A leucine on one of the target's helices lay at the heart of this site, within reach of two binder helices at once. The target was a Nudix hydrolase domain-containing protein from the Parcubacteria group, and the design was a 93-residue minibinder. Every structure and every change in binding described here came from computer prediction, with nothing measured at the bench.

Target sequence: MVERKNCKRIVVIAAITPEKEIILEKIFRVPFKDYIIELPAGLMDIEGESEESAAKRELLEETGYAIDEMLFLDAGPFNTGLLKDELAIYLGLNARKIKEPELESSEDLTVIKVPLKNLLNFLATSRLKHDIKIPAVLAHLAARGLFI

Starting binder: GKKLTEKQFEKILKEFEERAEDLMKDVDNDSPLAALFKSLVQALVRAFKKNFGKNITEEKMRKVFDQVIDIMREVVANIKKKKKKKKKKKKKG

Folding the sequences together gives this model.
């Protein structure tokens, strides 16, 4: 992987299937020596691309799922002690799998689907750690009446 | 729907926080479950404050909070069931 200089924006995707499942990723993370449950995410590293277009592209590449429309949920800084990076969280409904993921050979990533009604229990009872953005997404879904 | 006043909105938020806190009395404060619940409650309060004035009614807000409390209660019950089953297997093994 070649890192371009400081990326200003990261897109994070809450992708929901017609069956009301959220698309998550089980990713092996060397610093943790274990798998971590995360949301699909990627850098905005294509000149002139909108956040919505980047979100669709990253989701498709990492999971094979496609979404027609994305809705903005939230944005804010992260790693504020290290970089000026910001992230934006997008919601996509009616996610459909249309191909296999395009993963690099160094990536150990499995796509998993969790029904929204079971998500909190899944997080609470899984032995795997999860990214704290997942509870934040659940909260935003709830506030929009899309919970459970 | 009817517009919520800021005072009504804050009251409903406070009531939710108190209900969640009461439920968490059954949860070990140092456990991963306690951390997850605290994170979720804080995120919900933040999310609702960000969406205040965007067609949120008292009925919708209370319905969401009731649902979240019910799910949290189910999660606690499920974890207690798993602990009981583990204890029985250890005693038999």
């Amino acid at each position: 992987m070649v890192e371009r200089k400081n990326c200003k924006r990261i897109v994070v995707i809450a992708a929901i299937t017609p069956e009301k499942e959220i698309i998550l990723e089980k990713i092996f993370r060397v610093p943790f020596k274990d798998y971590i449950i995360e949301l699909p995410a990627g850098l905005m590293d294509i000149e002139g691309e909108s956040e919505e277009s980047a979100a669709k592209r990253e989701l498709l590449e990492e999971t094979g799922y496609a979404i027609d429309e994305m809705l903005f949920l939230d944005a804010g800084p992260f790693n504020t002690g290290l970089l000026k990076d910001e992230l934006a969280i997008y919601l996509g409904l009616n996610a459909r799998k249309i191909k296999e993921p395009e993963l690099e050979s160094s990536e150990d990533l499995t796509v998993i689907k969790v029904p929204l009604k079971n998500l909190l229990n899944f997080l609470a009872t899984s032995r795997l750690k999860h990214d704290i953005k997942i509870p934040a997404v659940l909260a935003h879904l709830a506030a929009r009446g899309l919970f459970i | 729907g009817k517009k919520l006043t800021e005072k009504q909105f804050e009251k409903i938020l406070k009531e939710f926080e108190e209900r969640a806190e009461d439920l968490m009395k059954d949860v070990d404060n140092d456990s991963p479950l306690a951390a997850l619940f605290k994170s979720l409650v804080q995120a919900l309060v933040r999310a609702f404050k960000k969406n205040f004035g965007k067609n949120i009614t008292e009925e919708k807000m209370r319905k969401v909070f009731d649902q979240v409390i019910d799910i949290m209660r189910e999660v606690v019950a499920n974890i207690k069931k798993k602990k009981k089953k583990k204890k029985k297997k250890k005693k038999k093994g």

That leucine was the target's Leu120, part of a largely nonpolar surface that included Leu123, Ala124, Leu138, Ala139, Ala142, Ala143 and, in a loop, Phe147 and Ile148. The binder's helix 2 laid Leu36, Leu40, Leu44, Ala47 and Phe48 across it, while helix 3 supplied Val64, Gln67, Ile71 and Val75. The binder's Arg46 and Lys50 formed salt bridges with the target's Asp74, and its Asn78 hydrogen-bonded to the target's Asn121.

Each candidate carried one binder substitution and was compared with the template, meaning the best design up to that point.

The first candidate, p.Leu40His in helix 2, was a far poorer predicted binder. Leu40 had rested against the target's Leu120 and Leu138, and with histidine there the complex could not be placed reliably. Leucine offers a flexible hydrocarbon surface, whereas histidine has a rigid ring whose nitrogens need hydrogen-bond partners. It probably suited this greasy spot in neither shape nor polarity. The starting design remained the template.

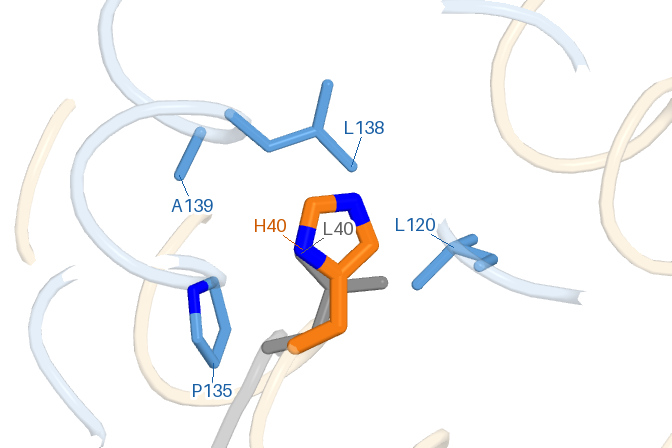
The binder's p.Leu40His among the target's Leu120, Pro135, Leu138 and Ala139, with the old side chain in gray, the new one in orange and target residues in blue. Each close-up shows one of several predicted models, with close polar atoms joined by dashes; the text follows the consensus of the predictions, so the two can differ.

In helix 3, p.Met72Trp was expected to reduce affinity. Methionine had only grazed the target's Leu120, and tryptophan did no more despite its size. Elsewhere, the hydrogen bond from the binder's Asn78 to the target's Asn121 disappeared. The bulky ring may have nudged the helix, but these contacts did not establish the cause. Met72 was kept.

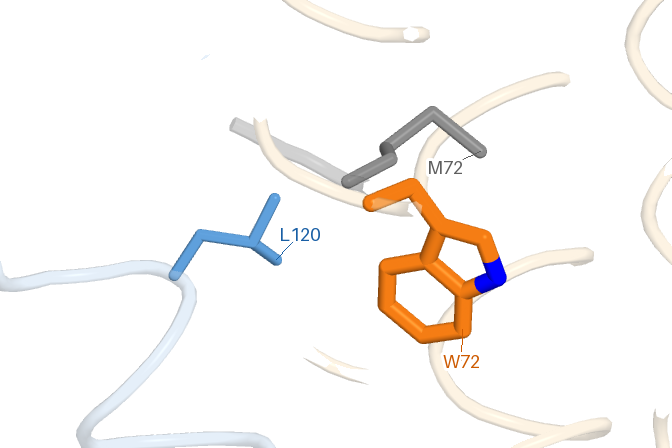
The binder's p.Met72Trp beside the target's Leu120.

Further along that helix, p.Asn78Thr left predicted affinity about the same. Asparagine's hydrogen bond to the target's Asn121 gave way to faint contact between threonine and the target's Asn121 and Thr125. The bond therefore seemed dispensable, perhaps because water can satisfy such polar groups equally well. This also made its loss an unlikely full explanation for the previous candidate. The template did not change.

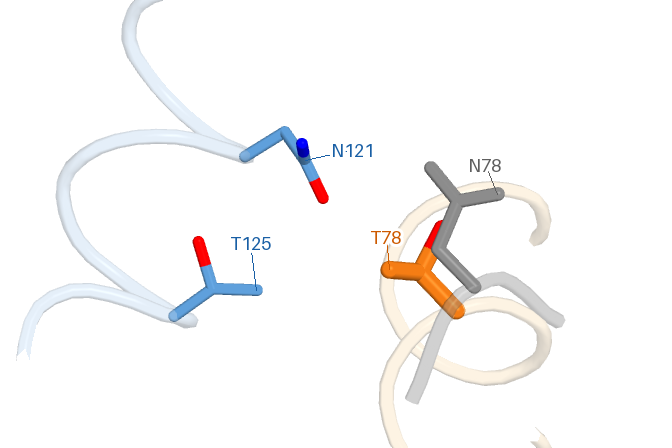
The binder's p.Asn78Thr with the target's Asn121 and Thr125.

With p.Leu44Gly in helix 2, the candidate was neither a better nor a poorer predicted binder. Leucine had sat against the target's Ala139, which glycine scarcely reached. Removing the whole side chain apparently cost little in this template, suggesting that its neighbours held the helix in place. Glycine generally destabilizes helices, though, so tolerance here was no recommendation. Leu44 stayed.

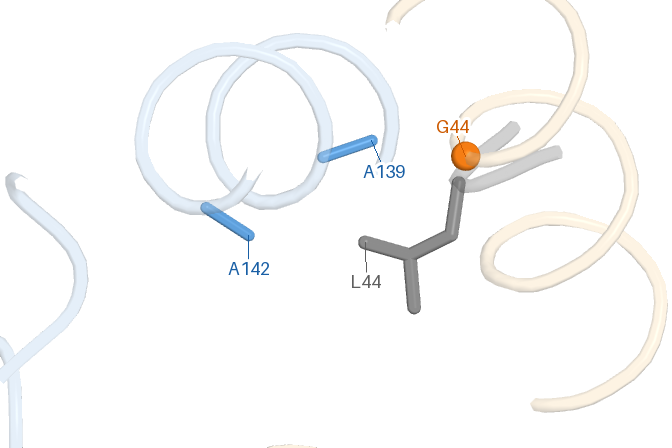
The binder's p.Leu44Gly near the target's Ala139 and Ala142.

The substitution p.Leu36His, also in helix 2, gave a poorer predicted binder. Leu36 had covered the target's Leu120, Leu123 and Ala124, but histidine kept no lasting contact with the target. The interface rearranged: the binder's Leu40, Ile56 and Val68 picked up the target's Pro135, Ala143 and Leu120 respectively, while its Val75 and Asn78 both let go of Asn121. These gains evidently did not make up for losing a well-fitted aliphatic side chain, and the substitution was dropped.

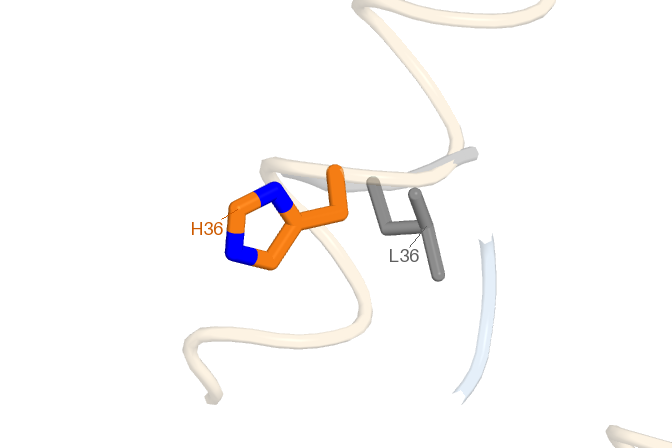
The binder's p.Leu36His, with the old binder laid onto the new pose and no target residue close enough to be drawn.

Next came p.Ala43His in helix 2, which was expected to enhance affinity greatly. Alanine had only brushed the target's Pro135, Ala136 and Ala139, whereas histidine settled against Ala136. The binder's Phe37 also gained contact with the target's Leu120, Leu40 with Ala139, and Leu44 with Ala143, although Ala47 loosened from the target's His140.

A plausible reading was that alanine had left room unused, and that filling it seated the whole helix better. No hydrogen bond appeared, so the benefit looked like one of shape. Histidine here extended a very small side chain, while at positions 36 and 40 it had displaced a leucine already in close contact. This candidate became the template.

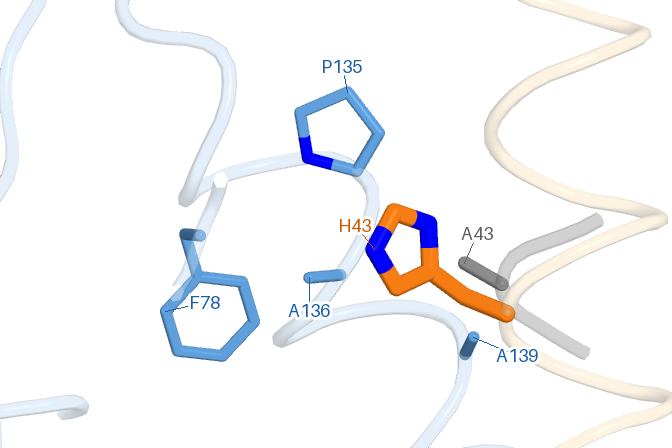
The binder's p.Ala43His with the target's Phe78, Pro135, Ala136 and Ala139.

On that template, p.Leu33Trp in helix 2 produced a much poorer predicted binder. Leu33 had made only glancing contact with the target's Ala124, yet with tryptophan the prediction yielded no trustworthy arrangement of the complex. The ring may have been too large for this end of the interface, though there were no reliable new contacts to confirm it. Light contact evidently did not guarantee spare room. Leu33 was retained.

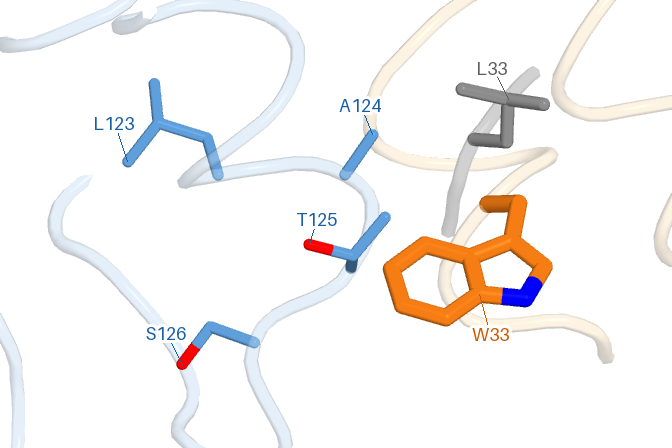
The binder's p.Leu33Trp near the target's Leu123, Ala124, Thr125 and Ser126.

One helical turn beyond His43, p.Ala47Ile made a better predicted binder. In this template, alanine only skimmed the target's His140 and Ala143, while isoleucine fitted against Ala139 and His140. The binder's Leu33 also closed onto the target's Ala124, and its Val64 onto Ala143. The branched hydrocarbon probably filled space that a methyl group could not, restoring the His140 contact that had weakened when His43 arrived. The template now carried both His43 and Ile47.

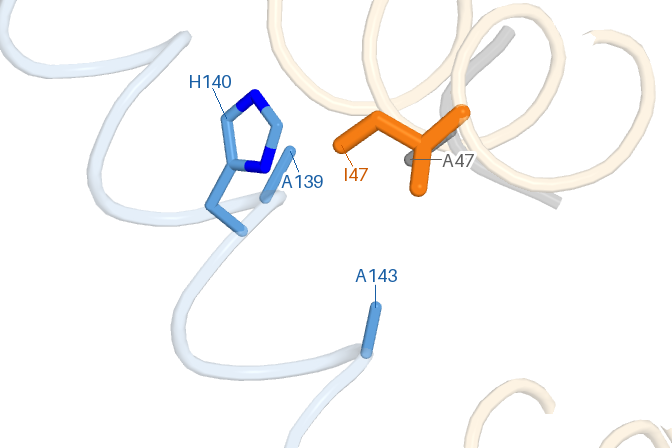
The binder's p.Ala47Ile with the target's Ala139, His140 and Ala143.

Back in helix 3, p.Ile71Asn made little difference to expected affinity. Asparagine lay against the target's Leu120 and Phe147 just as isoleucine had, although the binder's Leu33 slipped from Ala124. A polar amide might have seemed a poor match for those nonpolar partners, so the position may have been open enough to water to accept it. Ile71 remained.

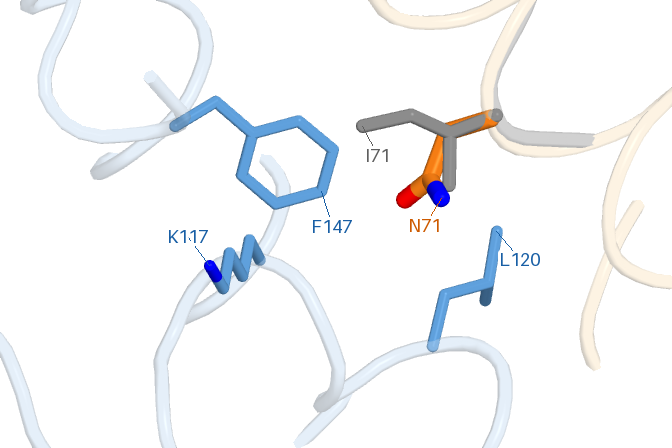
The binder's p.Ile71Asn with the target's Lys117, Leu120 and Phe147.

Predicted binding was essentially unchanged by p.Leu4Val, in a loop near the binder's N terminus. Neither leucine nor valine made persistent contact with the target, as suited a conservative change away from the interface. It was not carried forward.

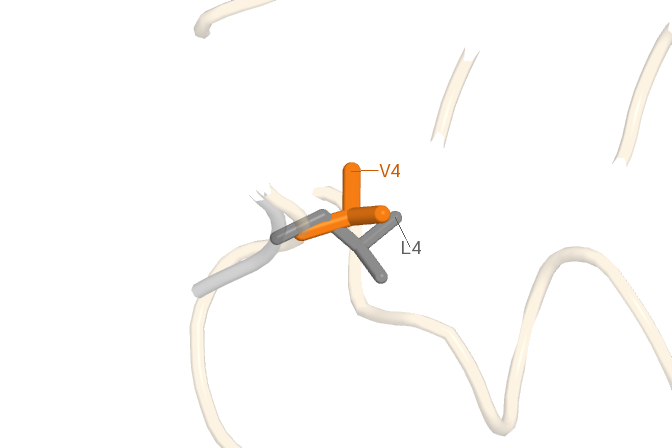
The binder's p.Leu4Val, with no target residue close enough to be drawn.

The candidate with p.Leu40Trp in helix 2 was expected to reduce affinity sharply. Tryptophan kept leucine's contacts with the target's Leu120, Leu138 and Ala139, reached Phe147, and hydrogen-bonded to the backbone of Leu138. The contacts alone would have suggested an improvement and did not explain the result. Taken with the histidine candidate, it implied that this spot favored leucine's compact aliphatic shape over a rigid ring. Leu40 was kept.

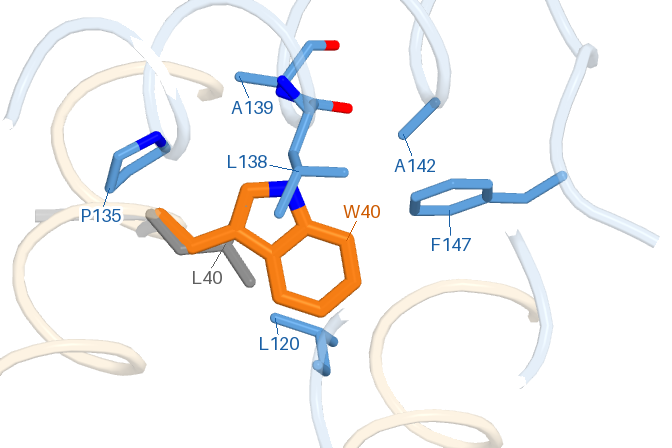
The binder's p.Leu40Trp among the target's Leu120, Pro135, Leu138, Ala139, Ala142 and Phe147.

At the neighbouring position, p.Ser39Ala gave a comparable predicted binder. Serine and alanine both leaned on the target's Pro135, and the binder's His43 now reached that proline too. The serine hydroxyl thus appeared unnecessary, with either small side chain able to serve. The template kept Ser39.

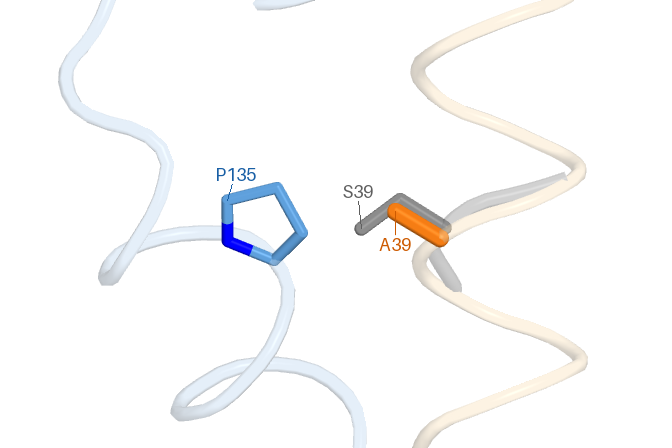
The binder's p.Ser39Ala beside the target's Pro135.

Shortening a helix 3 side chain with p.Ile79Val had no clear effect on predicted affinity. Isoleucine had lain against the target's Thr125, while valine, one carbon smaller, only brushed Ala124 and Thr125. This outlying contact seemed to contribute little, and Ile79 stayed.

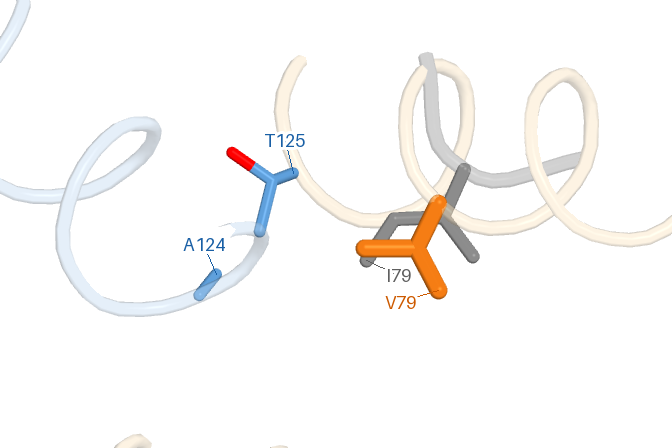
The binder's p.Ile79Val near the target's Ala124 and Thr125.

For p.Ile71Thr, expected affinity was roughly level with the template's. Threonine held on to the target's Leu120 but lost isoleucine's contact with Phe147. Since both asparagine and threonine were tolerated, this helix 3 position apparently needed neither a large hydrophobic side chain nor its own contact with Phe147. The template was unchanged.

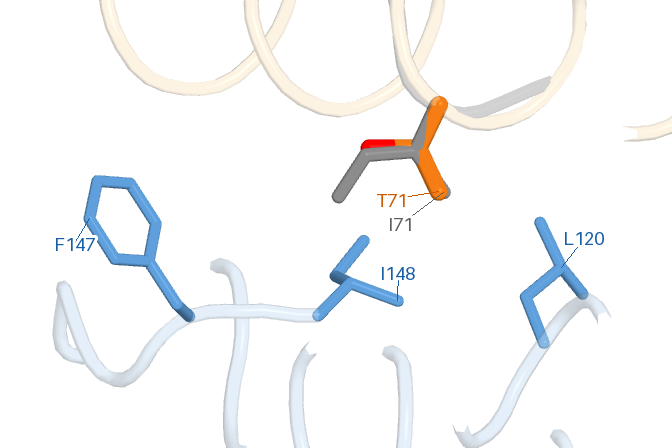
The binder's p.Ile71Thr with the target's Leu120, Phe147 and Ile148.

In helix 2, p.Lys50Leu was expected neither to enhance nor to reduce affinity appreciably. The salt bridge to the target's Asp74 vanished, and leucine found no stable contact in its place. Surface salt bridges often yield little because both charges are already well hydrated, and the binder's Arg46 was still available to pair with the aspartate. Lys50 was retained.

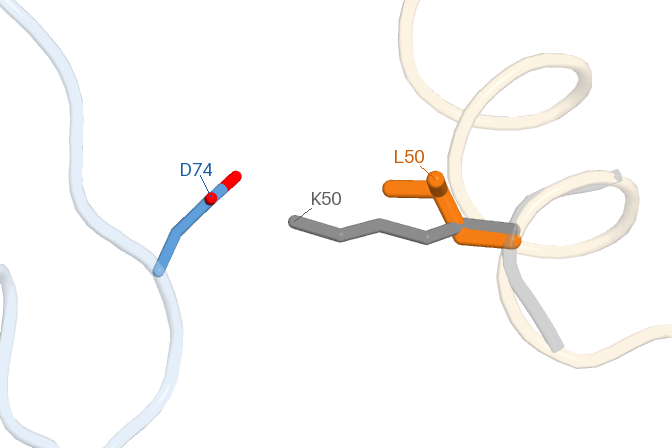
The binder's p.Lys50Leu near the target's Asp74.

A far poorer predicted binder resulted from p.Leu36Trp in helix 2. Leucine had contacted the target's Leu120, Leu123, Ala124 and Pro135. Tryptophan kept all but Ala124 and reached the target's His130, forming a hydrogen bond with it, while the binder's Phe37 came away from Leu120. The larger ring may have disturbed the seating of the helix. With histidine also disfavored here, leucine's shape seemed to matter more than added reach or hydrogen bonding, and Leu36 stayed.

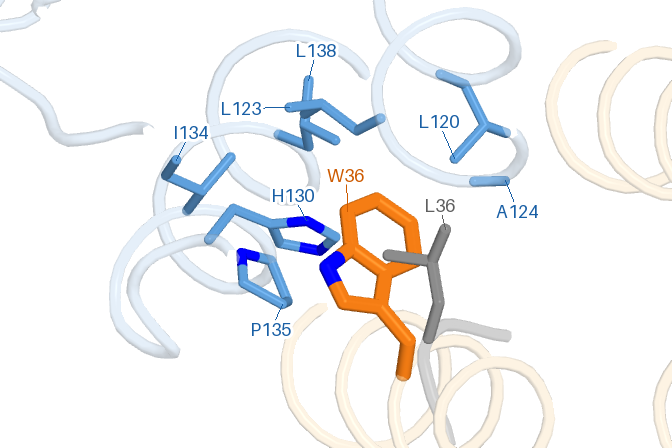
The binder's p.Leu36Trp among the target's Leu120, Leu123, Ala124, His130, Ile134, Pro135 and Leu138.

The helix 2 substitution p.Arg46Lys left predicted affinity much as it was. Although lysine preserved the positive charge, it did not maintain arginine's salt bridge to the target's Asp74, and the binder's Leu33 lost its hold on Ala124. Either bridge to Asp74 thus appeared expendable alone, though no candidate replaced both residues. Arg46 was kept.

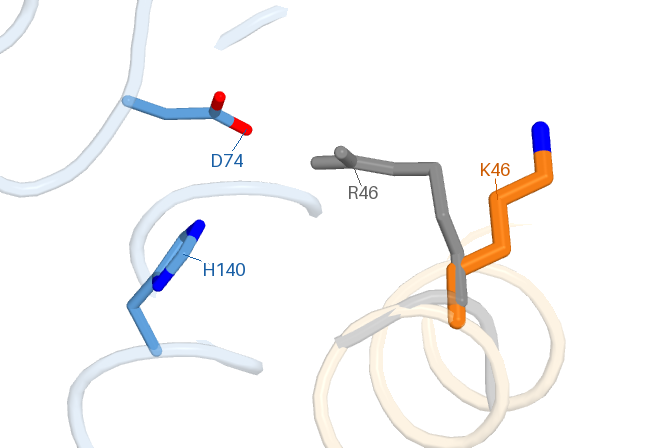
The binder's p.Arg46Lys with the target's Asp74 and His140.

The best design overall combined p.Ala43His and p.Ala47Ile. It was a far better predicted binder than the starting design, and its interface was modelled with confidence.

Final binder: GKKLTEKQFEKILKEFEERAEDLMKDVDNDSPLAALFKSLVQHLVRIFKKNFGKNITEEKMRKVFDQVIDIMREVVANIKKKKKKKKKKKKKG

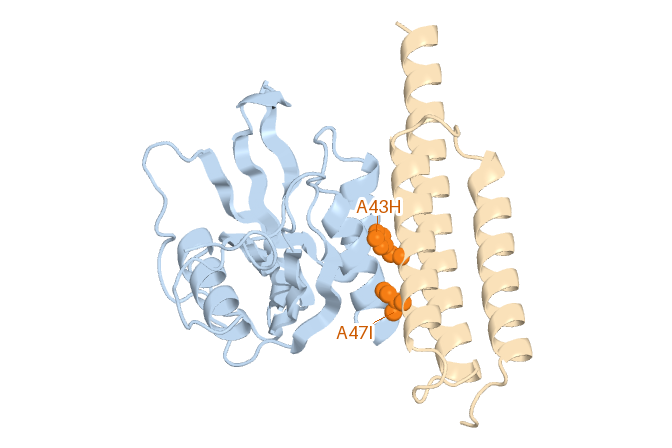
The whole final complex, with the target in pale blue, the binder in pale orange and the side chains that differ from the start as orange spheres.

For this target, the predictions favored a closely fitted binder helix 2. They preferred leucine at positions 36 and 40, covering the nonpolar surface around the target's Leu120, Leu123 and Leu138. They also favored more bulk than alanine at positions 43 and 47, with histidine against the target's Ala136 and isoleucine against its Ala139 and His140.

The binder's positions 39, 44, 71, 78 and 79 tolerated the smaller or more polar residues tried, and neither salt bridge to the target's Asp74 nor the hydrogen bond to its Asn121 looked individually essential. What the predictions disfavored was histidine in place of the binder's Leu36 or Leu40, and tryptophan at positions 33, 36, 40 or 72, even where it added a hydrogen bond.